# Editing an antibody Fv against a Sphingomonas RskA domain protein

The target was the anti-sigma K factor RskA C-terminal domain-containing protein from Sphingomonas sp.

Target sequence: MLVAALGTEKPVPAVFEPATGRLRLAGSPAVAAGRVAQLWVIGGDATPHALGLLGDGDNALVLTGVDAARLVAGATLAVSDEPPGGSPQSTPTGPVVATGALRAV

Starting Fv, with heavy (HC) and light (LC) chains each numbered sequentially: VH: QVQLQQSGPGLVKPSQTLSLTCTVAGGSISSSRYYWSWIRQPAGKGLEWIGRIYYDRVTYYNPSLKSRVTISVDTSKNQFSLRLSSVTAEDTAVYYCARTFTFLSFSDDDTDVWGKGTTVTVSS VL: AIRMTQSPSSLSASVGDRVTITCQASQDVFLLLNWYQQKPGKAPKLLIYVASRLATGVPSRFSGSGFGTDFTFTISSLQPEDIATYYCQQDYMYTVTFGQGTKLEIK

Predicted structure:
């Protein structure tokens, strides 16, 4: 099991199960009205990789292959505030509004 | 290669609107990789971010200035502009325009680009 | 707003010295921290982005490190042309904030 707390003031708990590829968030970081929260994983090379868009309530994603392999202890989960449908490019285009480092439990 | 050319008046009376323009030369203002930013610096003081605009016209402003600031883009003229209303002597500064990167969108062959600055004095 | 505090506010060093400047954020900014150099009468110049990456054309004597709230900028061997004011700048959340600056002089 890997866990992260996204953000600092009202942290969103995240739990990743490597064996199943299931990533669960208890909520979603706030973004501006009419925008969407997009989840990224960022490793040691500072290269962001998109994991999916978040809805307003609790979120569940099933990660496979290379995406699942990027979720290791010490990697960072980040959320950016993006246009509807997410970033139009391979990196965030809107502000990063929450981060949390993954750690083993 | 890309250069930012600033224009606008250097003297503004209190309570008037400061209006500055920055023209992009040698590149396009319609780019997904960059923000178009305004920053100011009072004489002998530090840098203060004013705000930025993305090519789709989404804007972000310094909260301390947001009630008085408008940043806009004119793609037909390859320009972006700053309007700061109701100026006082505390708005006296050098004003810079800049092309800055979007988040984590760095490249080995590129960097940010700054205008040379416009000294603006607010005085009656 | 996220406050950035630089230390020291000024320093004097000799050519060849190792120079270290620190920047502390009032809250976690991840690695979204840049370093700028501003020589007298000139616009700022980006030296370091994302805490540790050198901008294009920046000499390797400049380096940065840090994560979260505590960041360090280093000049490994000070050169005469490094006389400038140095600023850290964070870009987390919706607001960009600069540190107050560190004025570097040669003895």
């Amino acid at each position: 099991m890997l866990v992260a707390a996204l953000g600092t003031e009202k942290p969103v708990p995240a739990v990743f199960e490597p064996a199943t590829g299931r990533l669960r968030l208890a909520g979603s970081p706030a973004v501006a009205a009419g925008r969407v929260a997009q989840l990224w994983v960022i490793g040691g090379d500072a290269t962001p990789h998109a994991l999916g868009l978040l809805g307003d309530g609790d979120n569940a994603l099933v990660l496979t292959g290379v995406d699942a392999a990027r979720l290791v202890a010490g990697a960072t989960l980040a959320v950016s505030d993006e246009p509807p449908g997410g970033s139009p490019q391979s990196t965030p285009t809107g502000p990063v509004v929450a981060t949390g480092a993954l750690r083993a439990v | 290669q890309v250069q930012l050319q600033q224009s606008g008046p250097g003297l503004v009376k209190p309570s008037q609107t400061l209006s500055l323009t920055c023209t992009v030369a040698g590149g396009s203002i319609s780019s997904s990789r960059y923000y178009w930013s305004w920053i100011r610096q009072p004489a002998g003081k530090g840098l203060e971010w004013i705000g930025r605009i993305y090519y789709d016209r989404v804007t972000y402003y310094n909260p301390s200035l947001k009630s008085r600031v408008t940043i806009s883009v004119d793609t037909s003229k390859n320009q972006f502009s700053l309007r700061l209303s109701s100026v006082t002597a505390e708005d006296t500064a050098v004003y810079y325009c800049a092309r800055t990167f979007t988040f984590l969108s760095f490249s080995d062959d590129d960097t940010d680009v700054w205008g040379k600055g416009t000294t603006v004095t607010v005085s009656s | 707003a996220i406050r950035m505090t630089q230390s020291p506010s000024s320093l004097s060093a000799s050519v060849g010295d190792r120079v270290t400047i620190t920047c502390q954020a009032s809250q976690d900014v991840f690695l979204l921290l840049n370093w700028y150099q501003q020589k007298p009468g000139k616009a700022p110049k980006l030296l370091i982005y994302v805490a540790s990456r050198l901008a294009t054309g920046v000499p390797s004597r400049f380096s940065g490190s840090g994560f979260g709230t505590d960041f360090t900028f280093t000049i490994s061997s000070l050169q005469p042309e490094d006389i400038a004011t140095y600023y850290c700048q964070q870009d987390y959340m919706y607001t960009v904030t600069f540190g107050q600056g560190t004025k570097l002089e040669i003895k």

All structures and binding outcomes here were computed, and none was tested by experiment.

## HC V58->S + LC R53->D

HC V58, in CDR-H2, grazed target R35, while LC R53, in CDR-L2, hydrogen-bonded to the backbone of target D45. The variant's predicted affinity came out behind that of the parent sequence, which was kept.

HC S58 hydrogen-bonded to target R35 and HC D56 formed a salt bridge with it, but LC D53 made no lasting contact, and HC T102 lost its bond to target Q89. Replacing a hydrogen-bond donor with an acid near target D45 may have outweighed the gains.

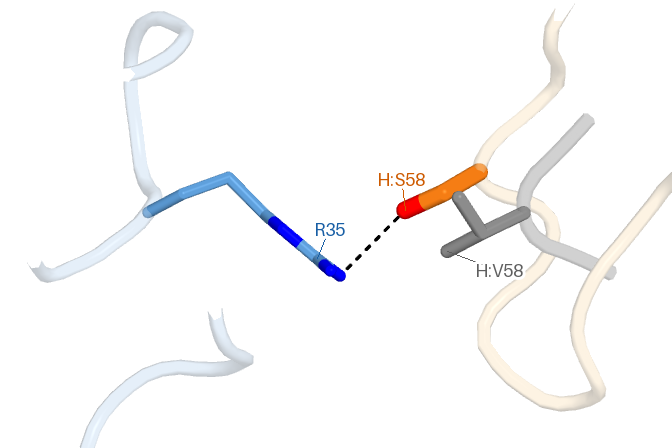
HC V58->S beside target R35, with the old side chain gray, the new one orange and target residues blue, as in all close-ups. Here and below, any dashes link polar atoms that lie close in one sampled model; a bond that most other predictions lack is treated as absent in the text.

## HC Y60->R

HC Y60, in CDR-H2, hydrogen-bonded to target R35 and lay against target P95. Predicted affinity after the edit stood far below that of the parent sequence.

The variant could not be placed reliably on the target. Arginine probably failed twice over, removing a ring that suited the proline and bringing positive charge toward target R35.

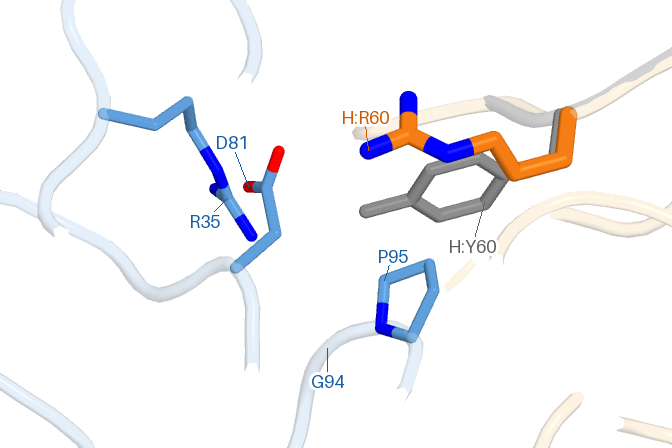
HC Y60->R overlaid on the parent pose, with target R35, D81, G94 and P95.

## LC D28->I + LC L32->S

In CDR-L1, LC D28 only brushed target T8, whereas LC L32 packed against target V96. The variant was predicted to associate much less readily than the parent sequence.

No convincing complex emerged. I suspect the exchange of leucine for a small polar residue against the valine, though neither edit was tried alone.

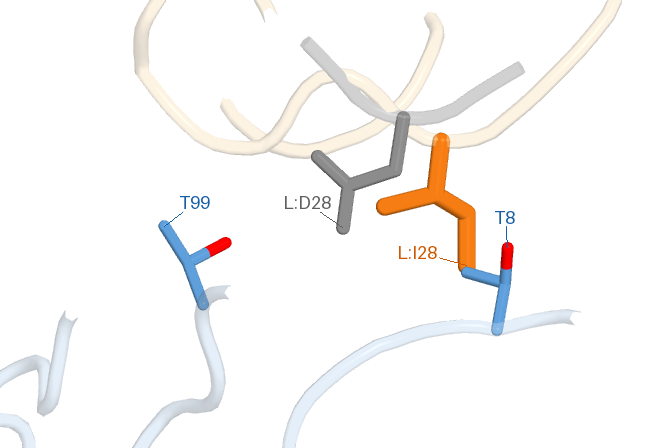
LC D28->I with target T8 and T99.

## HC Y54->I + LC F30->I

HC Y54, in CDR-H2, rested on target T93, and LC F30, in CDR-L1, covered target I42, T76 and T99. Together the edits sharply decreased predicted affinity.

The binding mode became uncertain. Isoleucine kept both sites hydrophobic, but it may have been too compact to span the strand residues under LC F30. The pairing left the blame unassigned.

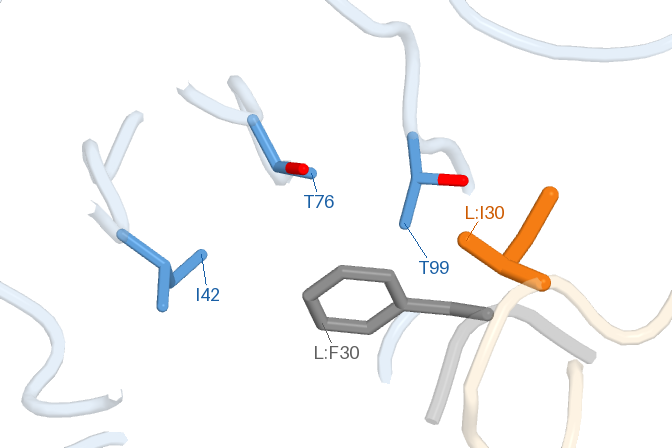
LC F30->I with target I42, T76 and T99.

## HC L104->K + LC Y94->R

HC L104, in CDR-H3, packed against target I42 and P48. LC Y94, in CDR-L3, hydrogen-bonded to target D81 and lay against it, P95 and V97. In predicted affinity, the variant came out far behind the parent sequence.

There was no trustworthy pose to inspect. Arginine might in principle pair with target D81, but both edits put charge onto largely nonpolar surfaces, where burying it would be costly.

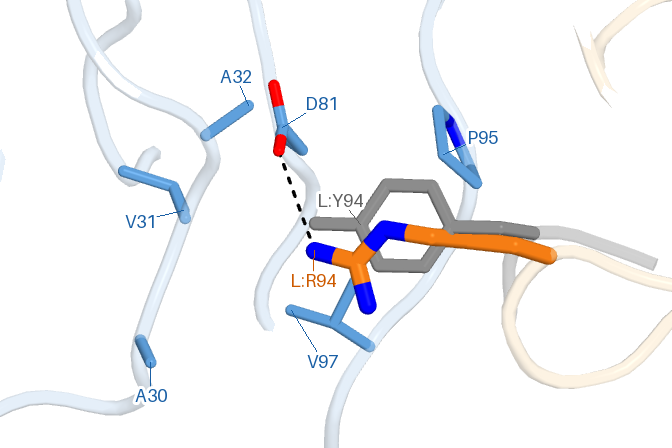
LC Y94->R with target A30, V31, A32, D81, P95 and V97.

## LC Y94->A

This edit cut back the same tyrosine alone, the one that reached target D81, P95 and V97. Predicted affinity stood well below that of the parent sequence.

LC A94 still touched target P95 but reached neither of the others. The tyrosine evidently mattered in its own right, probably because it offered both a ring for packing and a hydroxyl for the carboxylate.

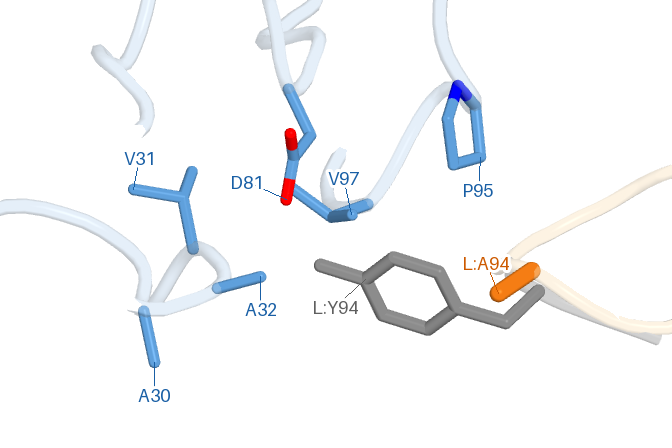
LC Y94->A with target A30, V31, A32, D81, P95 and V97.

## LC F30->S + LC Y92->R

LC F30 sat on target I42, T76 and T99, and LC Y92, in CDR-L3, sat on target V96. The variant was expected to bind far less readily than the parent sequence.

The modelling found no dependable arrangement. Exchanging these rings for a small polar residue and a charged one presumably stripped away nonpolar packing on the target's strands.

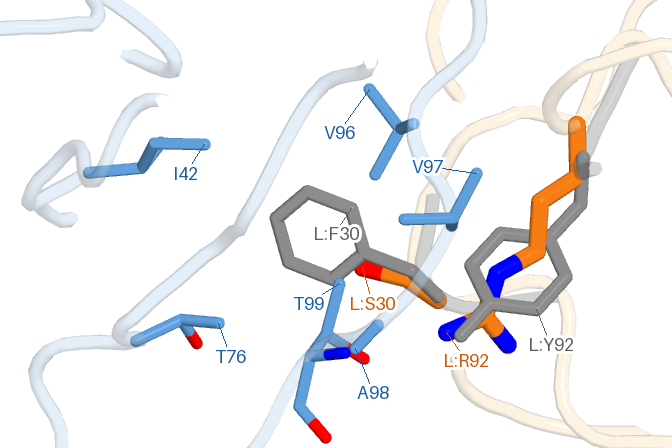
LC Y92->R + LC F30->S overlaid on the parent pose, with target I42, T76, V96, V97, A98 and T99.

## LC L31->I

LC L31, in CDR-L1, made only glancing contact with target A46. The edit increased predicted affinity, and this variant became the parent sequence.

LC I31 touched target A46 just as lightly, so its own contacts did not explain the gain. Elsewhere, LC Y92 picked up packing and a backbone hydrogen bond at target V97, while HC T102 lost its bond to target Q89. The beta-branched side chain may have subtly reseated the light-chain loops.

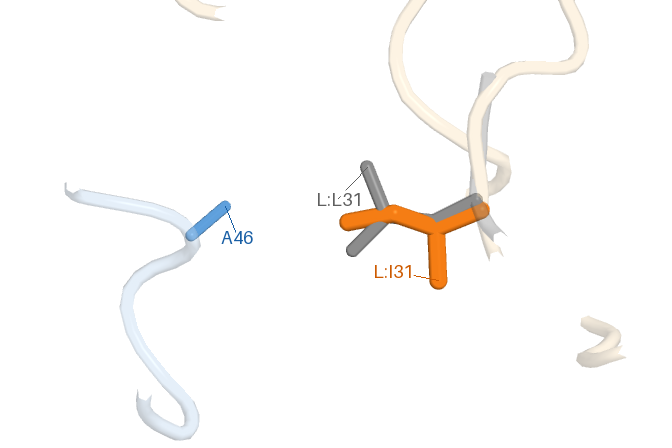
LC L31->I beside target A46.

## HC L104->I + LC R53->N

HC L104 lay against target I42 and P48, and LC R53 bonded to the backbone of target D45. The variant's computed affinity trailed that of the parent sequence.

Neither new residue held a stable contact. HC F103 also left target G94 and P95, and LC Y92 lost its bond to target V97, although the heavy chain gained contacts at target P88, Q89 and T93. Both replacements probably lacked the necessary reach.

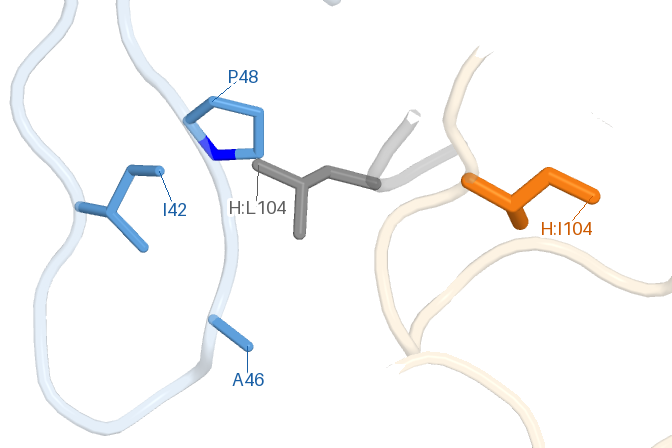
HC L104->I with target I42, A46 and P48.

## HC S105->T + LC F30->Y

HC S105, in CDR-H3, skimmed target T91, while LC F30 packed on target I42, T76 and T99. Predicted affinity after these edits fell far below that of the parent sequence.

Conservative as they looked, they left no credible pose. The added hydroxyl at LC position 30 may have had no room or partner, but an effect of the threonine on CDR-H3 could not be excluded.

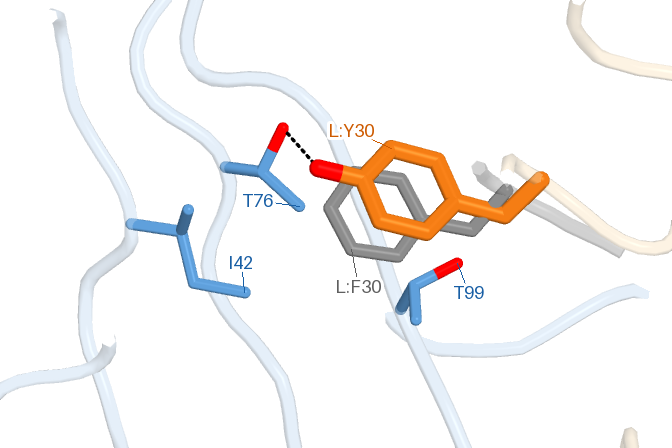
LC F30->Y with target I42, T76 and T99.

## HC F103->L + LC R53->A

HC F103, in CDR-H3, lay along target G94, P95 and V96, and LC R53 bonded to the backbone of target D45. The variant was predicted to associate much less readily than the parent sequence.

HC L103 retained only target P95, and LC A53 made no persistent contact. HC L104 picked up target P92, but LC Y92 came off target V97. Less coverage of the loop and the missing arginine bond could both have contributed.

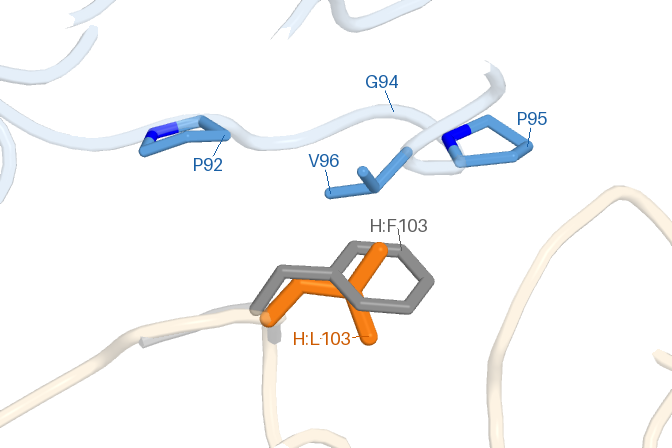
HC F103->L with target P92, G94, P95 and V96.

## LC F30->Y + LC Y92->R

LC F30 covered target I42, T76 and T99. LC Y92 now packed against target V96 and V97 and bonded to the latter's backbone. The two edits greatly reduced predicted affinity.

Again the complex could not be modelled with confidence. Each substitution had already appeared in a poorly ranked pair, which cast suspicion on both without isolating either.

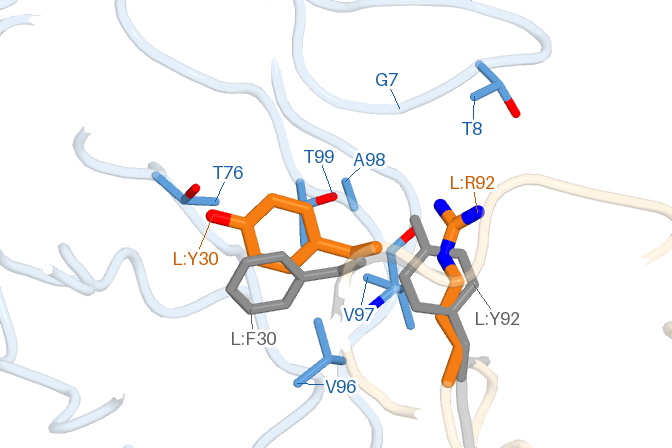
LC F30->Y + LC Y92->R overlaid on the parent pose, with target G7, T8, T76, V96, V97, A98 and T99.

## LC M93->Y + LC Y94->V

LC M93, in CDR-L3, made a main-chain hydrogen bond with target V96 and packed against target V97. Its neighbor LC Y94 engaged target D81, P95 and V97. The variant came out far behind the parent sequence in predicted affinity.

No reliable docking resulted. Valine, like alanine, cannot hydrogen-bond to target D81 through its side chain, so losing the tyrosine may have been enough. The effect of added bulk at LC position 93 remained unknown.

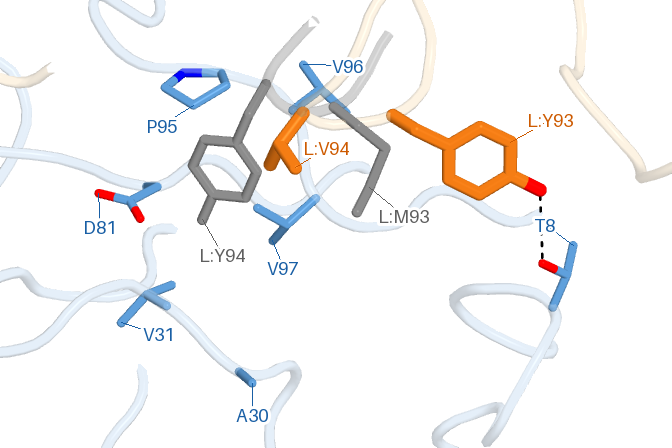
LC Y94->V + LC M93->Y with target T8, A30, V31, D81, P95, V96 and V97.

## LC F30->L

Here the phenylalanine over target I42, T76 and T99 was changed alone. Predicted affinity stood far below that of the parent sequence.

Even leucine gave no well-defined complex, so hydrophobicity alone seemed insufficient. Together with the paired variants carrying isoleucine, serine or tyrosine, this suggested a site that needed a flat, unsubstituted ring.

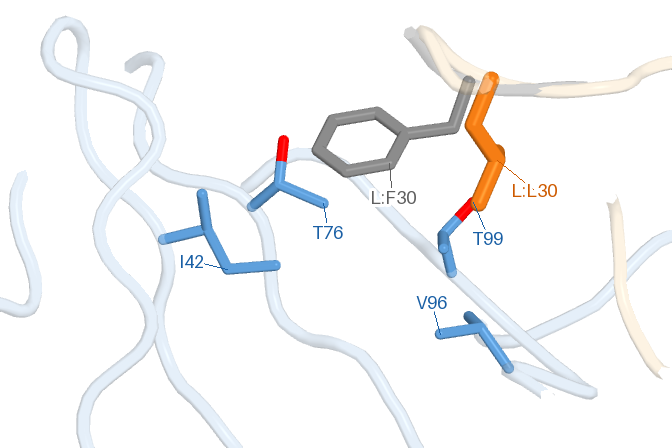
LC F30->L overlaid on the parent pose, with target I42, T76, V96 and T99.

## HC F106->E + LC M93->G

HC F106, in CDR-H3, had touched target A46 in the starting design but had no consistent contact in the parent sequence. LC M93 bonded through its backbone to target V96 and packed on target V97. The variant was predicted to bind more readily and became the parent sequence.

HC E106 stayed clear of the target, and LC G93 kept the main-chain bond, which needs no side chain. HC D56 formed a salt bridge with target R35, and HC S32 met target P88. HC F103 shifted from target G94 and P95 to P48, while HC L104 left target I42. The benefit may have come from this resettling, but could not be assigned to either edit.

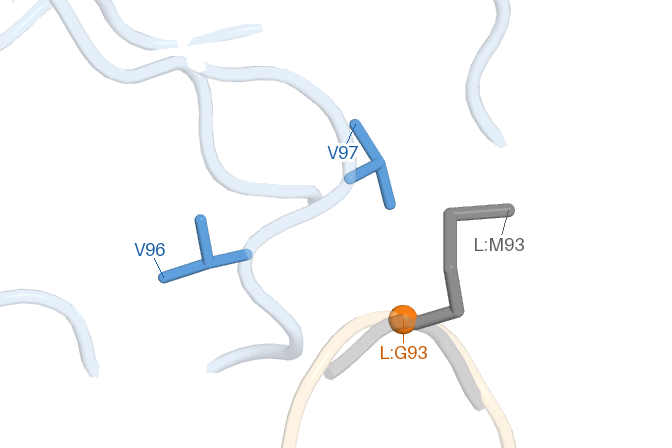
LC M93->G with target V96 and V97.

## HC S32->R + LC Y92->F

HC S32, in CDR-H1, touched target P88 and hydrogen-bonded to target Q89. LC Y92 packed on target V97 and now bonded to the backbone of target T99. The edits left predicted affinity essentially unaltered, and the parent sequence was retained.

HC R32 lay against target Q89, and LC F92 spread over target V96, V97 and A98. Broader ring packing may have offset the lost hydrogen bonds.

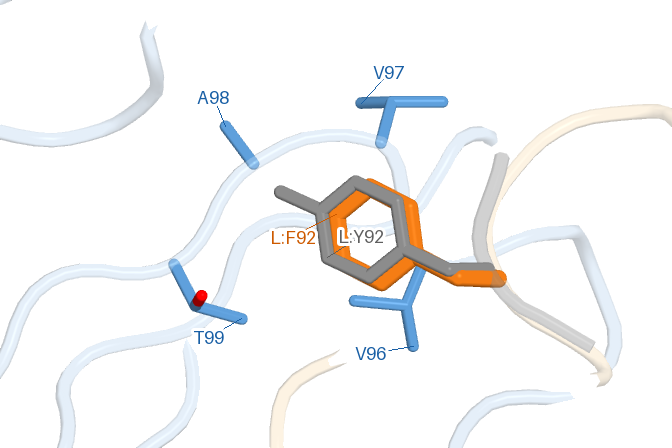
LC Y92->F with target V96, V97, A98 and T99.

## HC Y54->S + LC V50->L

HC Y54 rested on target T93, and LC V50, in CDR-L2, rested on target A46. The variant's predicted affinity came out ahead of the parent sequence, and both edits were kept.

HC S54 made no sustained contact, and LC L50 only brushed target A46. However, HC Y55 took over the packing on target T93, and HC T102 hydrogen-bonded to target Q89 and the backbone of target P92, while HC S32 left target P88. Removing the ring may have let this target loop settle closer, though the leucine's share was unresolved.

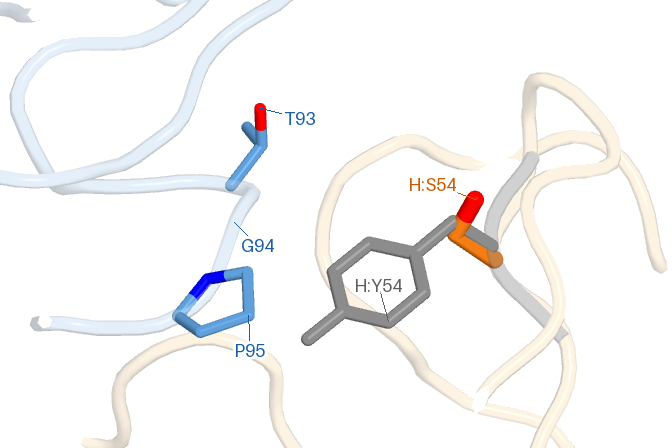
HC Y54->S with target T93, G94 and P95.

## The resulting design

The best design carried HC Y54->S + HC F106->E + LC L31->I + LC V50->L + LC M93->G. Its interface was modelled with confidence, and its predicted binding was far better than the starting design's.

Final sequence: VH: QVQLQQSGPGLVKPSQTLSLTCTVAGGSISSSRYYWSWIRQPAGKGLEWIGRISYDRVTYYNPSLKSRVTISVDTSKNQFSLRLSSVTAEDTAVYYCARTFTFLSESDDDTDVWGKGTTVTVSS VL: AIRMTQSPSSLSASVGDRVTITCQASQDVFILLNWYQQKPGKAPKLLIYLASRLATGVPSRFSGSGFGTDFTFTISSLQPEDIATYYCQQDYGYTVTFGQGTKLEIK

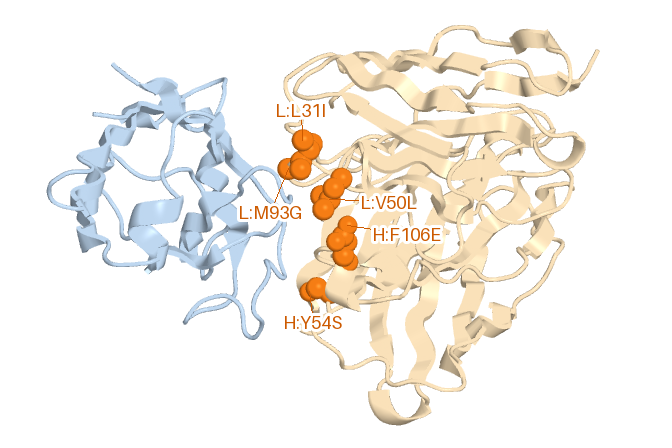
The final complex, with the target pale blue, the binder pale orange and side chains differing from the start as orange spheres.

## What this target wants from a binder

The predictions favored aromatic side chains on the target's strands and neighboring prolines. Single edits made the clearest case for phenylalanine at LC 30 over target I42, T76 and T99, tyrosine at LC 94 against target D81, P95 and V97, and tyrosine at HC 60 beside target P95. Paired edits gave weaker support to an aromatic at LC 92, phenylalanine at HC 103, leucine at LC 32, and arginine at LC 53 reaching the backbone of target G44 and D45.

In the best model, HC D56 paired with target R35, and HC S32, Y35, Y55 and T102 held the target loop from P88 to T93. LC 93 needed only its backbone to bond to target V96. The predicted gains came with isoleucine at LC 31 and with paired edits that left small residues at HC 54 and LC 93, apparently by letting other residues seat better.

The predictions argued against shrinking the key rings, putting charge on the nonpolar patches, or bringing like charges toward target R35 and D45. Even leucine in place of LC F30 was best avoided.